Designing a minibinder for small nuclear ribonucleoprotein G

The target is small nuclear ribonucleoprotein G from Conoidasida.

Target sequence: MPSVIGKAGPPADLRRFMEKRLDVHLSGGRRVVGVMRGYDTFMNVVLDNALELRGRPGSKQVERNELGMVVIRGNSILDWECLDKVRP

Starting binder: GKDLIAAFLNEKNGKPKIDAKAAKEYLSDLFKRAGEPKSKVKAEITAVDDKSVRLSLEAGGKPVLEMTFSARDKKTAARTAKLFLKAAKEALQ

Predicted starting complex, target first:
Amino acid sequence: MPSVIGKAGPPADLRRFMEKRLDVHLSGGRRVVGVMRGYDTFMNVVLDNALELRGRPGSKQVERNELGMVVIRGNSILDWECLDKVRP
Amino acid sequence: GKDLIAAFLNEKNGKPKIDAKAAKEYLSDLFKRAGEPKSKVKAEITAVDDKSVRLSLEAGGKPVLEMTFSARDKKTAARTAKLFLKAAKEALQ
Repeated sequence: MPSVIGKAGPPADLRRFMEKRLDVHLSGGRRVVGVMRGYDTFMNVVLDNALELRGRPGSKQVERNELGMVVIRGNSILDWECLDKVRP
Repeated sequence: GKDLIAAFLNEKNGKPKIDAKAAKEYLSDLFKRAGEPKSKVKAEITAVDDKSVRLSLEAGGKPVLEMTFSARDKKTAARTAKLFLKAAKEALQ
């Protein structure tokens, strides 16, 4: 059950989401799900155990690619969801 | 532009493996964009818990990158963090 849903851009306070699973929506129907391991000064996000999903919602066919550890360009994030609970 | 900037770590046979070239390229661009002289970059690896360490990079006294490396134990996580740090040192050359 999602605990935080964000809008365009990287999460507002990246430190809150360290070690949490994120579902990140990118342009072109591309999604990346992974564990947030870090961030840089330009608000790019490091995901680990990342799985890329390509395909439209509701489509019969969704392509899945294992990415390992990747850096996601912060400006490419359309919206995102934290899949784990986040505590103040 | 590409949505993914870099991909640099895969686990193989239970051992951490890092794509040093990809890490170096990402870090070189990061330091260049941060605008700091090479001599002002500092790195710190600190324990987080029994399976994790944190790598922190500063340039000119300002945080540039924070990453956690996790593995089956802290020693293995630290080894992976040190491989990434080696790539950072090479990116500064």

Every structure and binding outcome here is a computer prediction, not a measurement.

What happens with Y to W at position 26 and L to N at position 65 of the binder? Helix residue Y26 hydrogen-bonds to target D40 and touches target V71, while strand residue L65 rests on D40.

Result: The mutant ranks far worse than the starting design, which remains the baseline. The binder shifts, and its N-terminal loop loses hydrogen bonds to target R73. N65 bonds to D40, but W26 does not, so the missing tyrosine hydroxyl may matter.

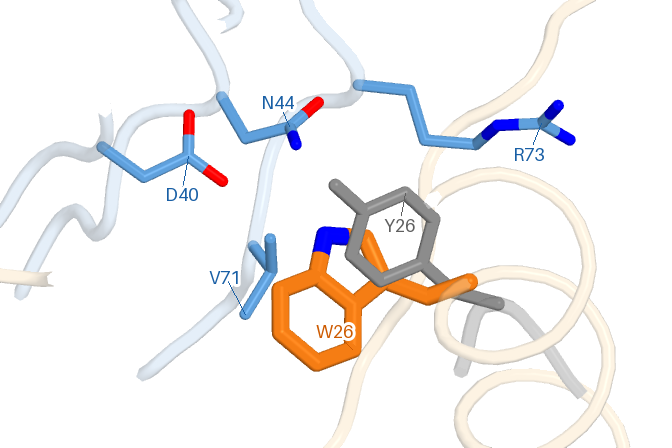
Y to W at position 26 near target D40 and V71, with the old side chain gray, the new one orange and the target blue. Each close-up shows one of several predicted models, with close polar atoms joined by dashes; only those that persist from model to model count as bonds in the text.

How about D to E at position 3, R to E at 33, E to A at 66 and M to F at 67? In the binder, loop residue D3 bonds to target R73 and S76, and helix residue R33 touches target F42. Its strand residues E66 and M67 meet target Y39 and V46, respectively.

Result: Computed binding goes down sharply. No reliable pose emerges, so contacts cannot explain the loss.

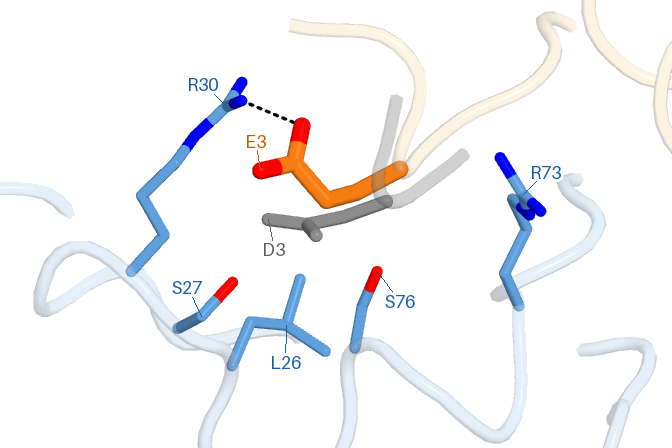
D to E at position 3, with target R30, R73 and S76.

What if D to E at position 3 comes with M to V at 67? Binder D3 also touches target L26, and M67 reaches both V46 and M69 on the target.

Result: This is a better predicted binder, and it becomes the baseline. E3 forms a salt bridge with target R30, while V67 touches only V46. Charge pairing could help, as could valine's preference for strands.

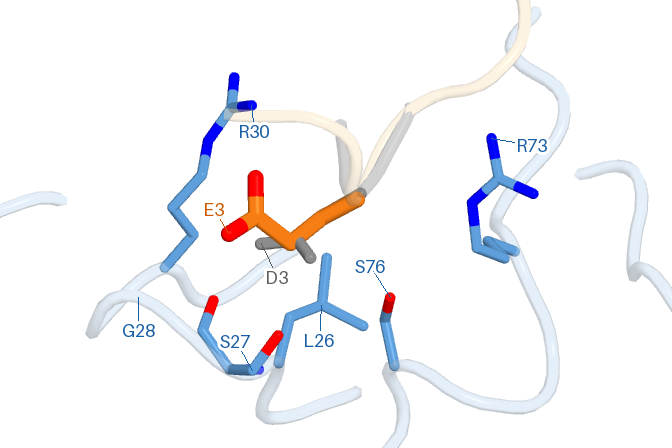
D to E at position 3, beside target L26, S27 and R30.

Next, what of R to Y at position 33 and L to M at 65? The original side chains lie against target F42 and D40, respectively.

Result: The mutant ranks about level, and the baseline stands. Both contacts survive, suggesting that other long or bulky side chains can serve here.

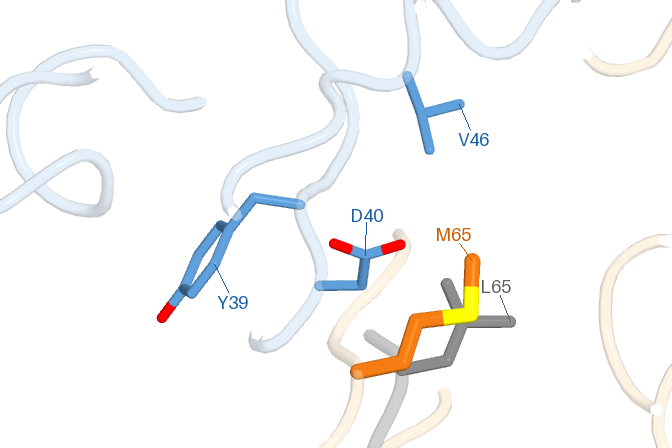
L to M at position 65, with target Y39, D40 and V46.

What follows from N to P at position 10 and R to K at 33? Binder N10 has no lasting target contact, and R33 leans on target F42.

Result: Computed binding is essentially unchanged, so neither is kept. P10 merely grazes target G68, and K33 preserves both the positive charge and the F42 contact.

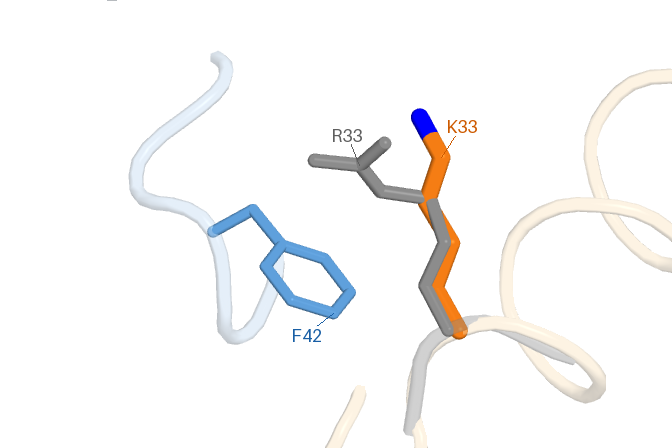
R to K at position 33, next to target F42.

How do K to P at position 2 and L to F at 65 fare? Binder K2 makes a backbone hydrogen bond to target R73, and L65 covers target D40.

Result: The ranking holds steady, as does the baseline. P2 retains the bond, which needs no lysine side chain. F65 reaches target V46 as well as D40, without evident benefit.

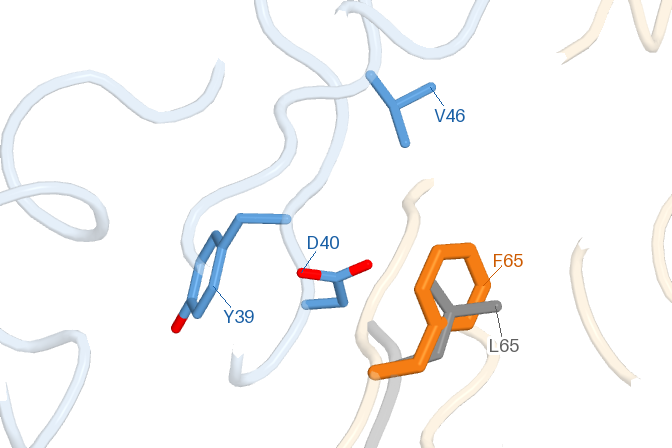
L to F at position 65, near target D40 and V46.

What about L to F at position 9 and V to R at 67? Binder L9, on the first strand, brushes target L67 and G68, while binder V67 sits on target V46.

Result: The mutant ranks lower and is dropped. F9 finds no stable contact, and R67 lies against target G38 and V46. A long, charged side chain may suit that nonpolar spot poorly.

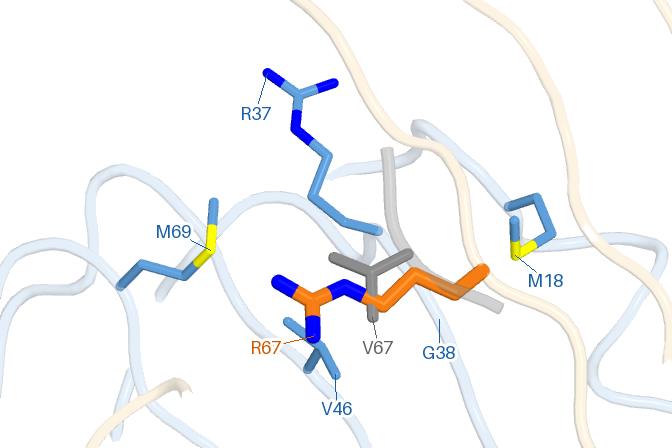
V to R at position 67, with target R37, G38 and V46.

And E to D at position 3 with V to W at 67? Binder E3 pairs with target R30, and V67 touches target V46.

Result: This is a much poorer predicted binder. D3 keeps the salt bridge. W67 spreads across target R37, V46, M69 and V71, but binder F8 and F69 lose their packing on V71 and M69, respectively. The large ring probably crowds them out.

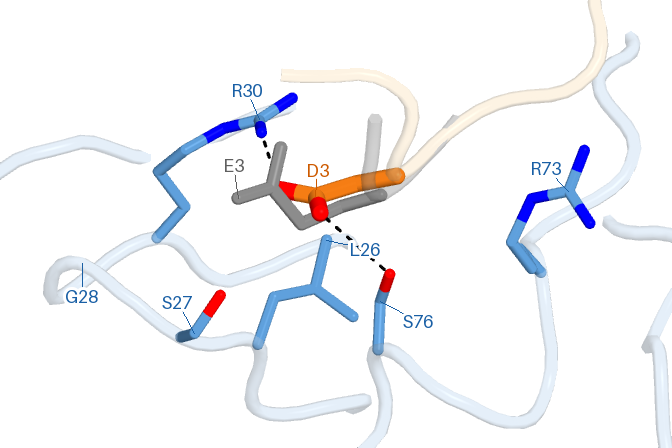
E to D at position 3, near target R30, R73 and S76.

What comes of E to I at position 66 and S to R at 70? Binder E66 pairs its backbone with target Y39, and S70 only skims target R37.

Result: Computed binding goes up, and both replacements enter the baseline. I66 keeps the backbone bond and packs on Y39, while R70 lies along R37 despite their like charges. Added packing may explain the gain, though the two contributions cannot be separated.

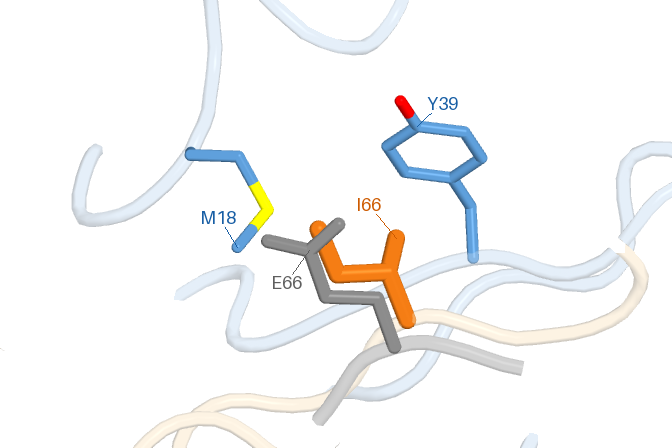
E to I at position 66, with target M18 and Y39.

Now, what of K to W at position 2, P to N at 63, V to Y at 64 and L to K at 65? Binder K2 bonds to target R73, P63 grazes target T41, V64 shares a backbone bond with T41, and L65 meets target D40.

Result: The mutant ranks far lower, with no dependable pose. Changing consecutive residues might disturb the binder's pairing strand, but the cause is unresolved.

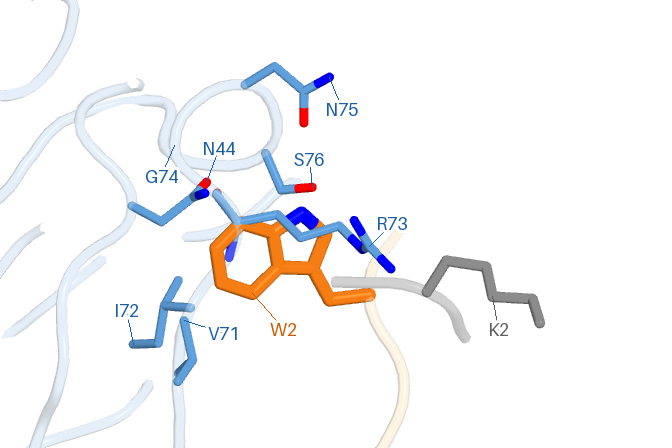
K to W at position 2, overlaid on the earlier pose near target R73 and S76.

What does E to D at position 3 do alongside V to I at 64? Binder E3 touches target L26 and S76 and pairs with R30, while V64 bonds to the backbone of target T41.

Result: Computed binding barely moves, and the baseline stays. D3 keeps the salt bridge, and I64 adds packing on T41. Either acid seems acceptable, which points to W67 as the likelier cause of the earlier loss.

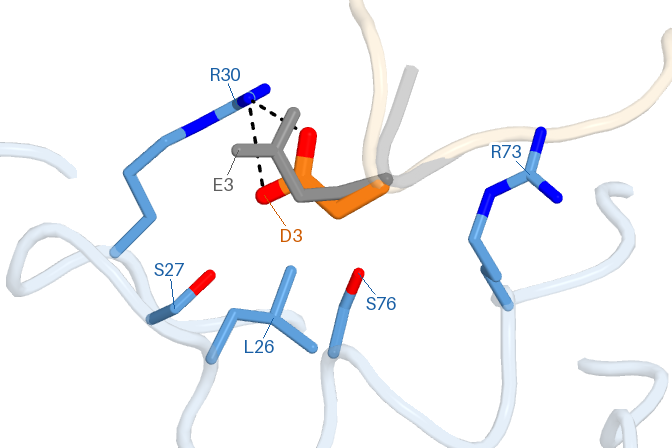
E to D at position 3, beside target L26, R30 and R73.

How about E to K at position 3 and R to F at 33? The glutamate forms the salt bridge to target R30, and the arginine touches target F42.

Result: The mutant ranks worse. F33 still meets F42, but K3 has no steady partner, and binder I5 loses its backbone bond to target V71. Repulsion from target R30 and R73 plausibly displaces the loop.

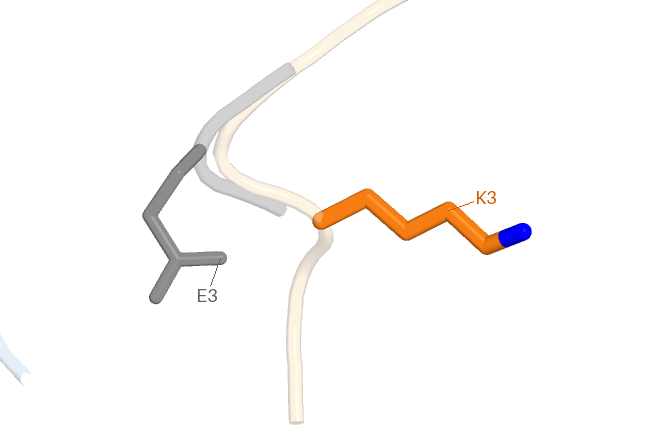
E to K at position 3, with no target residue close enough to be drawn.

What happens with A to V at position 6, A to R at 7, A to V at 34 and T to I at 68? These alanines lightly touch target V70, M69 and F42, respectively. Binder T68 hydrogen-bonds to target E19 and the backbone of target R37.

Result: The mutant ranks higher and becomes the baseline. V6 pairs its backbone with target V71. R7 bonds to the backbone of target E66 and L67 and packs on target L67 and V70. V34 settles against F42, and I68 keeps the R37 bond while packing on target M18, E19 and R37. Larger side chains seem to fill unused space, though none can be credited alone.

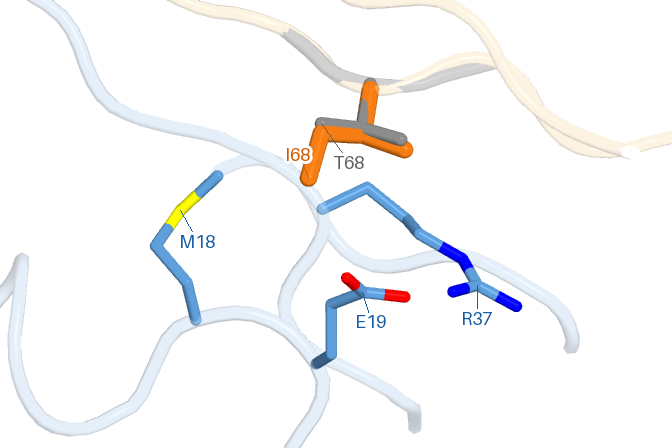
T to I at position 68, with target M18, E19 and R37.

What about R to E at position 33 and L to V at 65? Binder R33 touches target F42 near the like-charged target R73, and L65 rests on target D40.

Result: Computed binding goes down. E33 and V65 keep the same packing partners and the charge clash disappears, so the contacts leave this loss unexplained.

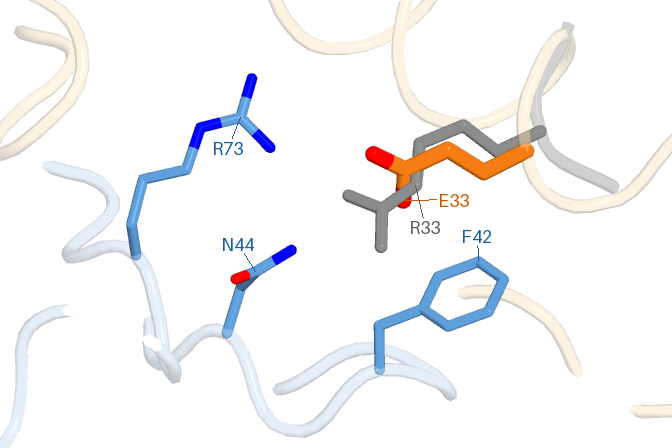
R to E at position 33, near target F42, N44 and R73.

How do L to K at position 65 and I to Y at 66 compare? The leucine lies on target D40, and the isoleucine pairs with the backbone of target Y39.

Result: This mutant ranks much worse and has no trustworthy pose. Both mutants carrying K65 lose their pose, hinting that lysine is unsuitable despite the nearby acid, although it never appears alone.

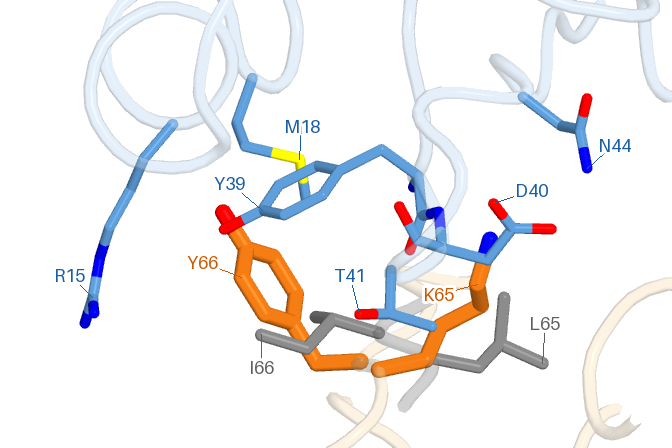
L to K at position 65 and I to Y at 66, overlaid on the earlier pose near target Y39 and D40.

What follows from K to L at position 2 and F to E at 69? Binder K2 now only brushes target R73 and S76, while binder F69 packs on target M69.

Result: Computed binding falls steeply. L2 gains contact with target L26 and R30, but E69 scarcely reaches M69. Swapping a ring for a charge beside that hydrophobic residue is the likelier cost.

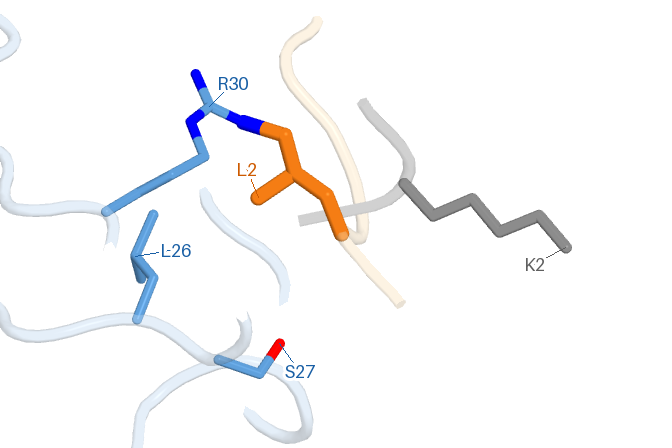
K to L at position 2, with target L26, S27 and R30.

And I to L at position 5, F to L at 8, L to Y at 9 and L to Y at 65? Binder I5 grazes target V71, and L65 touches target D40. F8 and L9 both bond to the backbone of target M69, with F8 covering target M69, V70 and V71.

Result: The mutant is a far poorer predicted binder, and its pose shifts. Y65 stays on D40 and L5 makes only light contact. L8 and Y9 lose the backbone bonds to M69, suggesting that the strand pairing comes loose.

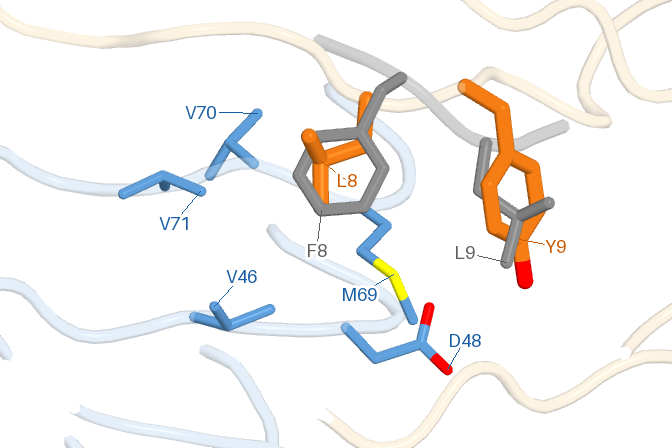
F to L at position 8 and L to Y at 9, near target M69, V70 and V71.

What of L to F at position 9, R to A at 33, L to Q at 65 and I to M at 68? The first three touch target M69, F42 and D40, respectively, and I68 packs on target M18, E19 and R37.

Result: The mutant ranks far below the baseline. A33 and Q65 keep their partners, but F9 loses the backbone bond to M69, and M68 packs only on M18. Looser contact along both strands may be responsible.

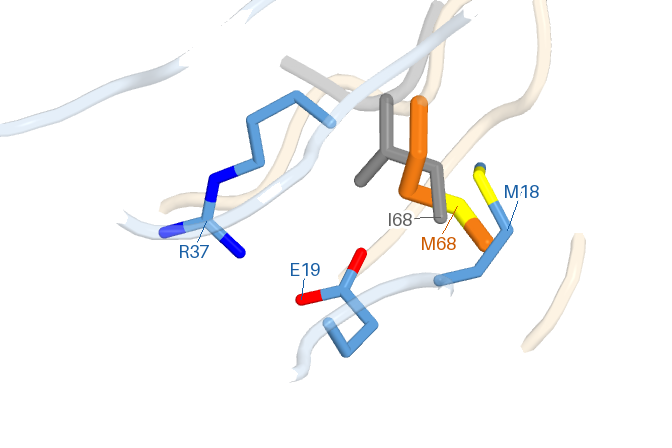
I to M at position 68, beside target M18, E19 and R37.

The best design carries E3, V6, R7, V34, I66, V67, I68 and R70. It ranks far better than the start, with a confidently predicted interface.

Final binder: GKELIVRFLNEKNGKPKIDAKAAKEYLSDLFKRVGEPKSKVKAEITAVDDKSVRLSLEAGGKPVLIVIFRARDKKTAARTAKLFLKAAKEALQ

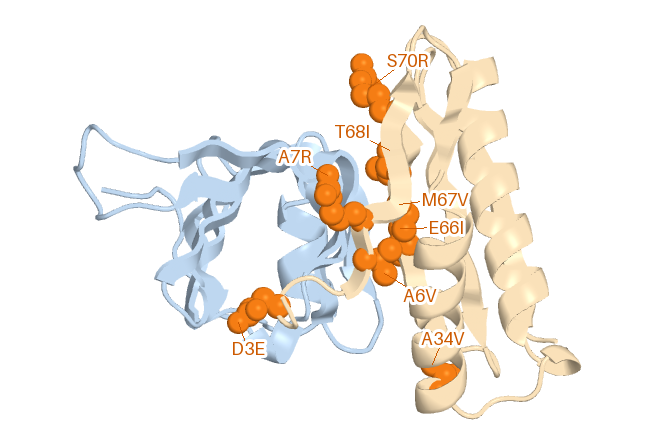
The final complex, with the target pale blue, the binder pale orange and side chains that differ from the start as orange spheres.

What does this target want? The predictions favor backbone pairing along two edges: binder positions 6, 8 and 9 with target M69 and V71, and binder positions 64, 66 and 68 with target T41, Y39 and R37. The favored binder side chains are mostly hydrophobic: F8, L9 and F69 on target M69, compact V67 on target V46, I68 on target M18, and L, M or F at 65. From the binder's helix, L30, R33 and V34 cover target F42, while Y26 bonds to target D40. An acid at position 3 pairs with target R30, and an arginine at 7 reaches the target's backbone.

The predictions disfavor lysine at 3, aromatic rings at 9, bulky rings or arginine at 67, polar residues at 65, and glutamate at 33 or 69. Each appears only alongside other replacements, so these warnings remain inferences.